# Designing a helical minibinder for an outer membrane β-barrel protein

The target was an outer membrane protein beta-barrel domain-containing protein.

Target sequence: MTKNKLFVLGVFAFCNTVFSQENAVVNYPQVKGYFAVLHPIVTVNRDETLYNFSDSYTVGFPTGINVLKNDRFGYSFEVVPFIKTVDGKDKVANVLFHPGLLFRYKHGFTFVSRLAFETGGRYGFTAVFNKVIVKSKDVSYFVATPLPVRFGNEHPPSIGVGIQFGATF

Starting binder sequence: SIKRIIAILIDFIEKNIELNRKFIEAYRKASDKKGKREVLKSFFRENVRMTRETVDKVAEELA

Computed backbone of the complex, before any changes:
């Protein structure tokens, strides 16, 4: 009989502990980091279509910090070093500074509007469509499609498309 | 403060560039496919570590 009262009290205490943890409010702002691999695919301007894998190969490693203000909105600060391979020689060919705004939607979809400033002299903006594909306790994995629009550096205005795979932590 | 956050982000940019330089050097020096794969894994691990450190600094400044 005494065991039954202790068992009920123990269950009640356990439930209150778990329930208290489940009642924790998500506190904003939240700061998250991410790392990704970006494969440019094609870039188009009025004169030509440039494929990433024809004369040279470029890959980027987007690395960034997201400050999430609430469930709908945040800020993003991203750096993308691009590594270019020409004739077997690799170098940091271009570094992109990519600050942006996060518009957060249901089901892990985020639209990202970014300004672009490149060490190679190009500038502009990038629309990014980001989708969380795997969600775990401490890490989320995502796929994204950036659509860079670029101007300057004595080249015609261009629009491109790439694919991006990464993790947020 | 905003000034401190900007300084943290500048430091993040500089560290990111240096990490990529070291990655390229190590990748070129690796002699076989297994070695190149290990260099890539190390690069990913170091990127995550550096970024998490920066996240912590920014979060502390916003607290």
């Amino acid at each position: 009989m005494t065991k039954n009262k202790l068992f009920v009290l123990g269950v009640f205490a356990f439930c209150n502990t778990v329930f208290s943890q489940e009642n924790a409010v998500v506190n904003y702002p939240q700061v998250k980091g991410y790392f990704a691999v970006l494969h440019p695919i094609v870039t188009v301007n009025r004169d030509e279509t440039l494929y990433n894998f024809s004369d040279s190969y470029t890959v980027g490693f987007p690395t960034g910090i997201n400050v999430l203000k609430n469930d709908r909105f945040g800020y993003s600060f991203e750096v993308v070093p691009f590594i270019k391979t020409v004739d077997g020689k690799d170098k940091v060919a271009n570094v992109l500074f990519h600050p942006g705004l996060l518009f957060r939607y249901k089901h892990g979809f985020t639209f990202v509007s970014r300004l672009a400033f490149e060490t190679g002299g190009r500038y502009g903006f990038t629309a990014v469509f980001n989708k969380v594909i795997v969600k775990s306790k401490d890490v989320s994995y995502f796929v994204a499609t950036p659509l860079p629009v670029r101007f300057g550096n004595e080249h015609p205005p261009s629009i491109g498309v790439g694919i991006q795979f990464g993790a947020t932590f | 403060s905003i000034k401190r956050i900007i300084a943290i982000l500048i430091d993040f940019i500089e560290k990111n560039i240096e990490l990529n330089r070291k990655f390229i050097e190590a990748y070129r020096k690796a002699s076989d496919k297994k070695g190149k794969r290990e260099v890539l894994k190390s690069f990913f691990r170091e990127n995550v570590r550096m970024t998490r450190e920066t996240v912590d600094k920014v979060a502390e400044e916003l607290a």

All structures and changes in binding described here were computed predictions, and none was measured experimentally.

## The two helices against the target's strands

The first candidate combined I24V in binder helix 1 with F43Y in helix 2, and its predicted affinity was higher than the start's. The starting binder could not be placed reliably on the target. Now V24 lay against target I83 and V92, and Y43 against target F35 and F61, giving each helix a hydrophobic foothold. Neither substitution could be credited alone, and both passed into the incumbent, the best design so far.

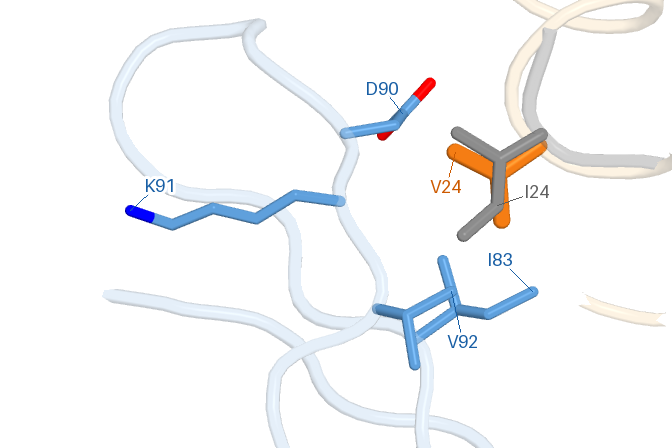
I24V beside target I83, D90, K91 and V92, with the old binder laid onto the new pose, the old side chain gray, the new one orange and target residues blue. Here and below, any dashes link polar atoms that lie close in one sampled model; the description keeps to bonds found in a majority of the models.

Candidate 2, N47A in helix 2, came out far behind in the prediction. N47 had rested on target F35 and hydrogen-bonded to target T63, whereas the alanine variant had no dependable binding position. A lone methyl group was probably too small to fill the space beside these residues. The incumbent kept N47.

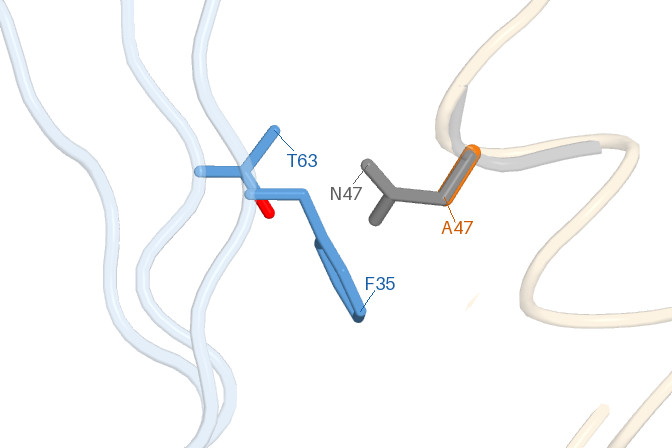
N47A near target F35 and T63, with the variant laid onto the earlier design's pose.

With F12L and R52I, candidate 3 had much lower predicted affinity and was discarded. The F12 ring in helix 1 had covered target T63, G64, I65 and F77, while R52 in helix 2 had leaned on target F169. The placement became uncertain after the change. Glycine leaves room on a strand that a flat ring can cover, so losing F12 was a plausible cause, but R52I could also have been responsible.

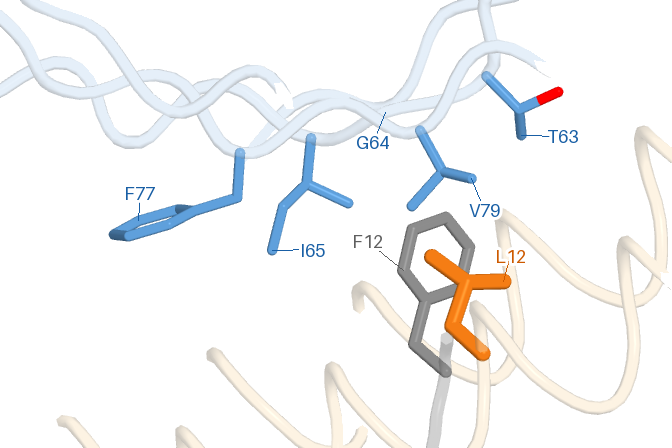
F12L with target T63, G64, I65, F77 and V79.

## The ends of helix 1 and the face of helix 2

Y27K, in candidate 4, put the binder far ahead in the prediction. At this end of helix 1, tyrosine had only grazed target D90. Lysine lay against that aspartate and formed a salt bridge with it. Since nothing else was substituted, the gain belonged to K27, most likely through the pairing of opposite charges. This became the incumbent.

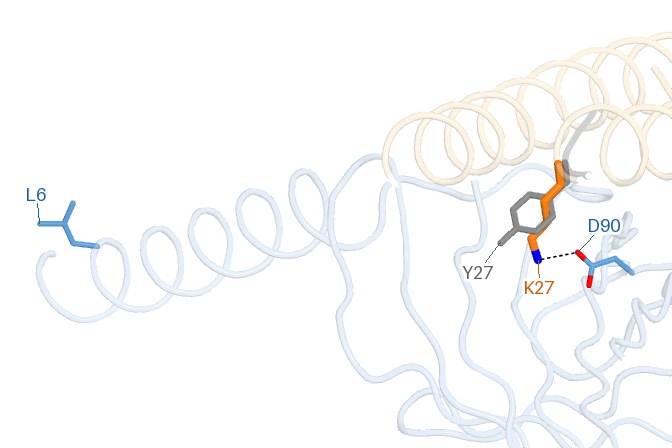
Y27K with target D90 and L6.

Candidate 5 altered helix 2 with F44I, N47S, T51F and A59T, and predicted affinity fell sharply. I44 lost the phenylalanine's contacts with target F35 and F61, S47 gave up target F35 and T63, and T59 left target V31. F51 moved from the threonine's site at target G33, T63 and F169 to one including Y141 and F165. The whole binder shifted, loosening helix 1 from target V79, I83 and D90. The bulky F51 may have forced this move, though it was not tested alone. None of these substitutions was kept.

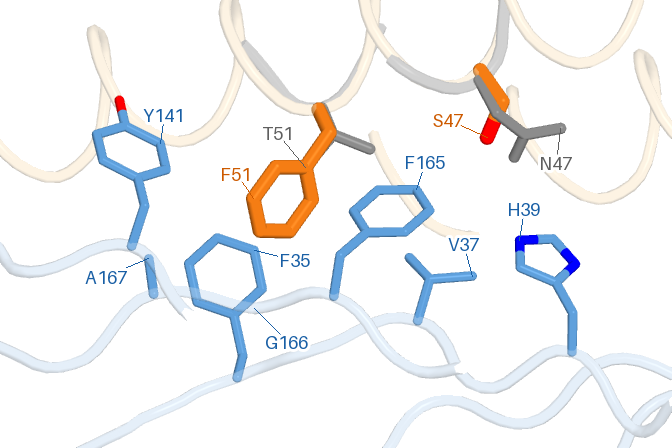
T51F and N47S near target F35, H39, Y141 and F165, with the old binder laid onto the new pose.

For candidate 6, I2L, predicted affinity was essentially unchanged. Neither side chain at the start of helix 1 made lasting contact with the target, consistent with a position outside the interface. The incumbent stood.

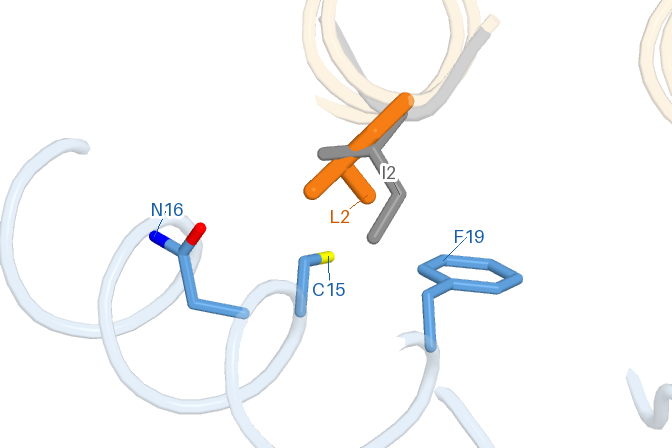
I2L with target C15, N16 and F19, the old binder laid onto the new pose.

Candidate 7 carried R52Y and V55L in helix 2 and finished far behind in the prediction. Y52 still met target F169, and L55 added target G33 and I65 to the valine's V31 and K32. Elsewhere, binder I17 and Y43 gained contacts, but F12 slipped off target G64. The contacts did not readily explain so large a loss; crowding by leucine or removal of the arginine's charge might have contributed. Both substitutions were dropped.

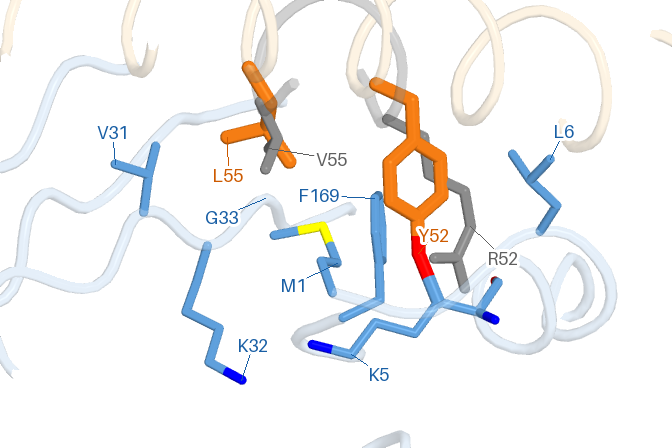
V55L and R52Y with target V31, K32, G33 and F169.

Predicted affinity was also much lower for candidate 8, with L9K, V24D, N47L and L62I, and it was set aside. In the incumbent, L9 had touched target F77, V24 target I83, D90 and K91, N47 target F35 and T63, and L62 target P29 and V67. The variant could not be positioned with any certainty. Placing charges on the hydrophobic binding face was a likely cost, particularly an aspartate next to target D90, although the individual effects could not be separated.

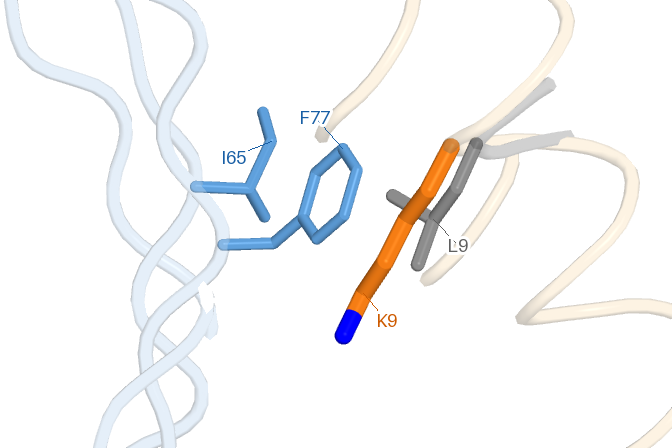
L9K near target I65 and F77, with the variant laid onto the earlier design's pose.

## The middle of helix 1 and the patch around target F169

Candidate 9 brought together I2L, N16V, R21E and V58I, and came out ahead in the prediction. N16 had touched target V79, and V16 reached T63 and P81 as well. E21 settled against target V92, which arginine had only brushed, and I58 in helix 2 extended from target V31 to I65. L2 remained out of contact. Binder I13, I17 and Y43 also gained contacts, while T51 lost target T63. A closer fit to these largely nonpolar strands may explain the gain, and all four substitutions entered the incumbent.

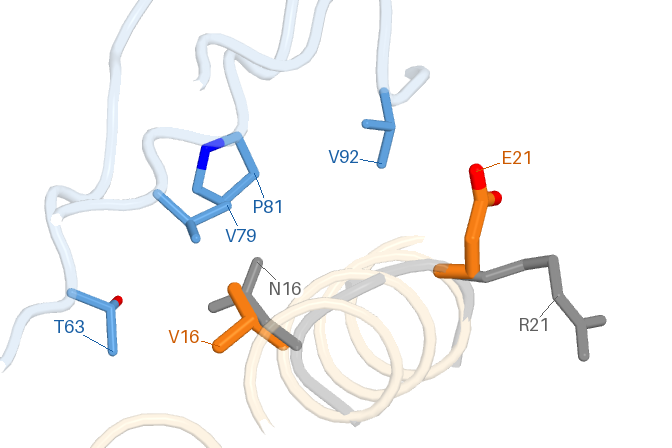
N16V and R21E with target T63, V79, P81 and V92.

V48I, R52K and V55A left candidate 10 level with the incumbent in the prediction, so they were not adopted. I48 and K52 still met target F169, and A55 still met target V31 and K32. Binder T51 regained target T63, while N47 lost its hydrogen bond to that residue. The bond therefore seemed dispensable here, and helix 2 appeared to accept a smaller residue at 55 and another positive one at 52.

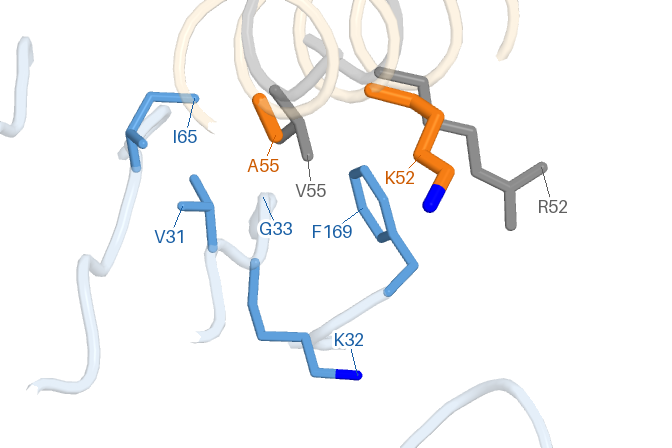
V55A and R52K with target V31, K32, G33, I65 and F169.

Candidate 11, N20I with R52L, had far lower predicted affinity and was rejected. I20 in helix 1 added target F61 and I83 to the asparagine's contact with P81, and L52 stayed on target F169, but binder Y43 lost target F35. The extra contacts may have reflected crowding. This was also the third large loss among candidates with an uncharged residue at 52, suggesting a role for the charge, although that position never changed alone.

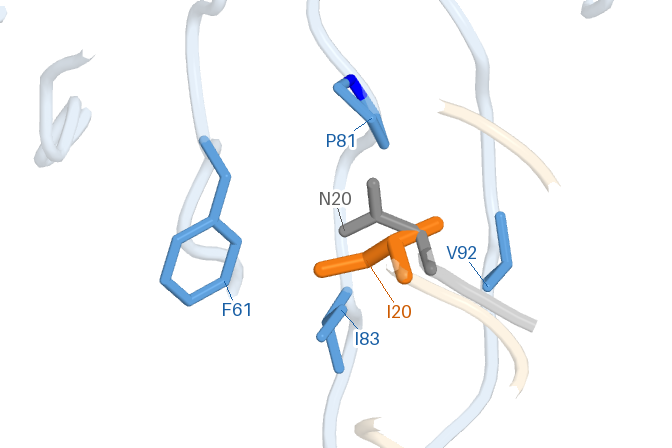
N20I with target F61, P81, I83 and V92.

Trimming two side chains with L9V and F44A made little difference to the predicted affinity of candidate 12. V9 no longer reached target F77, and A44 kept target F35 but lost F61, while binder N47 moved against target T63. The lost contacts apparently mattered little or were compensated. The incumbent retained L9 and F44.

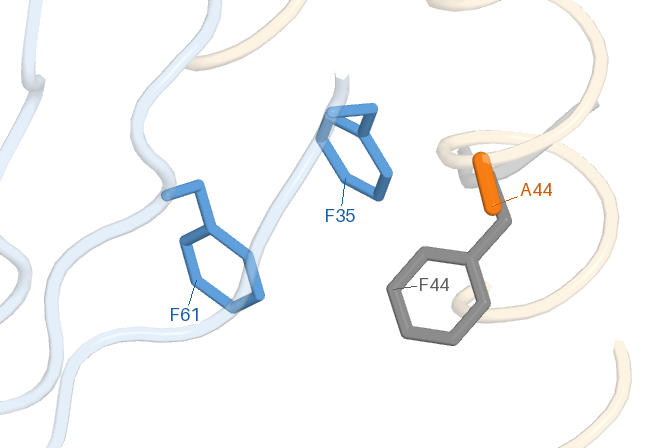
F44A with target F35 and F61.

Candidate 13 paired K27G with V48T and fell behind in the prediction. Glycine removed the salt bridge and all steady contact with target D90, whereas T48 stayed against target F169. Given the earlier result for Y27K, the missing charge pair was the likelier cause, and glycine also tends to destabilize helices. Neither substitution was carried forward.

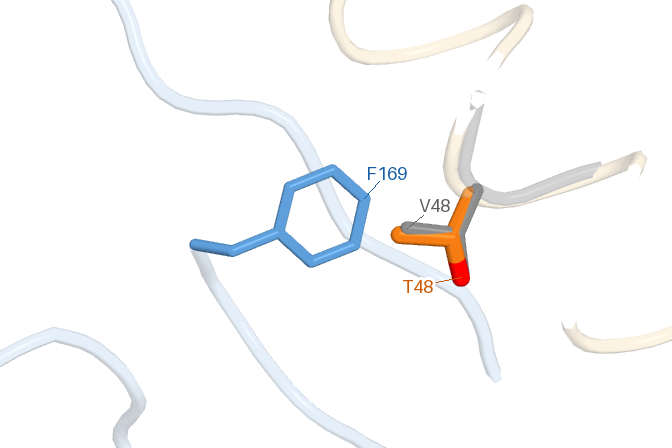
V48T beside target F169.

## The strands around target F35, F77 and P81

Predicted affinity was lower for candidate 14, which contained N20F, F44Y and L62E. F20 spread from target P81 onto F61, F82, I83 and V92, and Y44 preserved the contacts with target F35 and F61. E62, at the end of helix 2, kept target P29 and V67 and added a salt bridge to K69. These gains did not explain the outcome, though a large residue at 20 again accompanied a loss. The incumbent remained in place.

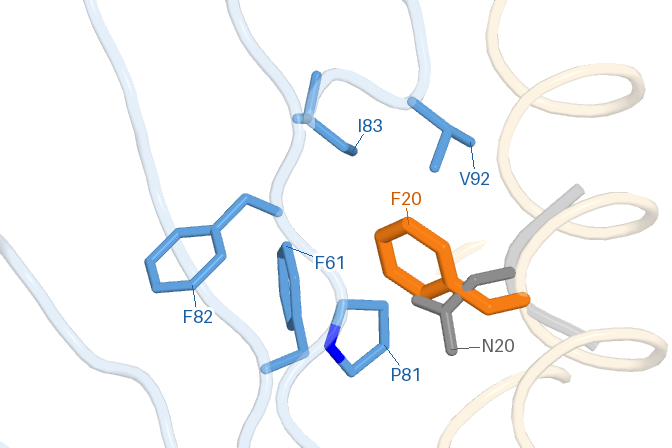
N20F with target F61, P81, F82, I83 and V92.

Candidate 15 carried only F12V, and it trailed the incumbent in the prediction. Valine held none of the ring's contacts with target T63, G64, I65 and F77. Binder I13 also lost target F77, and I58 lost target I65. The ring thus seemed to support the fit of both helices, and F12 was retained.

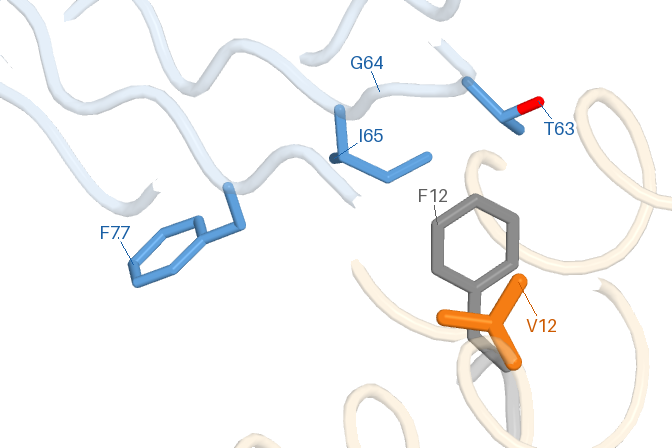
F12V with target T63, G64, I65 and F77.

With I13A, K27R, F44Y and A59M, candidate 16 roughly tied the incumbent in the prediction and did not replace it. A13 kept target F77 but lost V79 and F97, with binder I17 taking up F97. R27 preserved the salt bridge to target D90, Y44 remained on target F35 and F61, and M59 on target V31. Either positive side chain appeared to serve at 27.

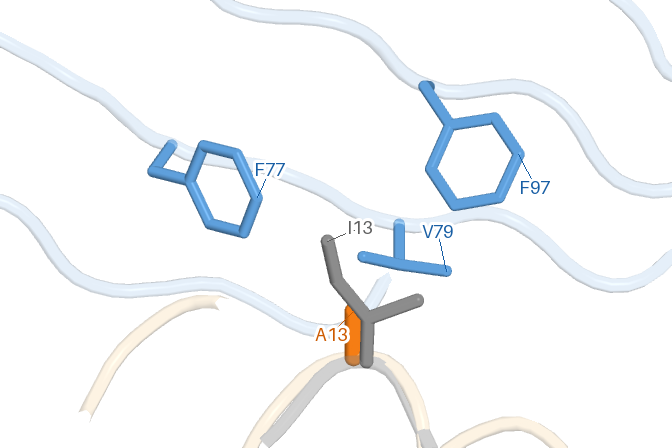
I13A with target F77, V79 and F97.

Candidate 17 combined N20A, N47T and V48I, and its predicted affinity was higher. A20 kept the contact with target P81 using a smaller side chain. T47 lay against target F35 and T63 without the asparagine's hydrogen bond, and I48 reached target F35 as well as F169. Binder F12 gained target V79, while Y43 lost target F35. Less bulk at 20 and a snug fit at 47 may have seated the helices better, but no substitution was isolated. All three were kept.

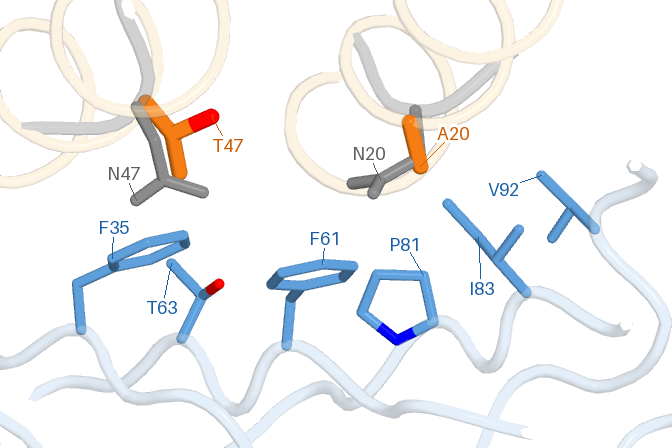
N20A and N47T with target F35, F61, T63, P81, I83 and V92.

## What the target asks of a binder

Candidate 17 was the best design overall, far ahead of the start in predicted affinity and with a confidently modelled interface. It carried I2L, N16V, N20A, R21E, I24V, Y27K, F43Y, N47T, V48I and V58I.

Final binder sequence: SLKRIIAILIDFIEKVIELAEKFVEAKRKASDKKGKREVLKSYFRETIRMTRETVDKIAEELA

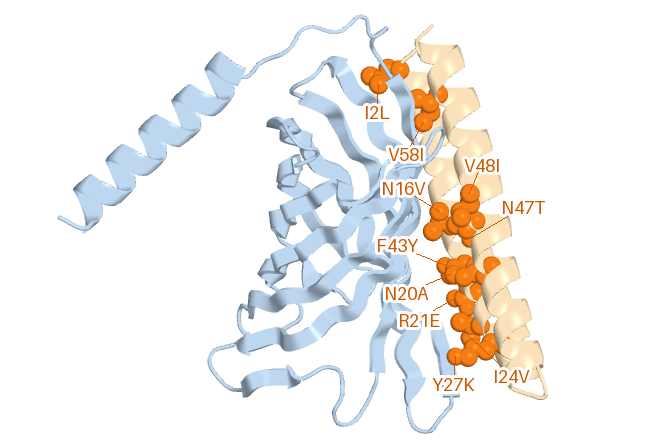
The final complex, with the target pale blue, the binder pale orange and side chains that differ from the start shown as orange spheres.

The predictions favored two helices laid across a mostly hydrophobic stretch of strands. Single substitutions gave the clearest evidence: phenylalanine at binder position 12 over target T63, G64 and I65, a positive residue at 27 facing target D90, and more than alanine at 47 beside target F35 and T63, where asparagine and threonine both served.

Combined substitutions suggested compact nonpolar residues at binder positions 16, 20 and 24, along target V79, P81 and I83. On helix 2, the favored designs had tyrosine at 43 against target F61, isoleucine at 48 and a positive residue at 52 against target F169, and isoleucine at 58 against target V31 and I65. Binder positions 2, 13, 44 and 59 seemed more tolerant.

The predictions argued against shrinking binder F12 and, less directly, against bulk at 20, 51 or 55, charges at 9 or 24, and uncharged residues at 52. Additional contacts alone were a poor guide to predicted affinity.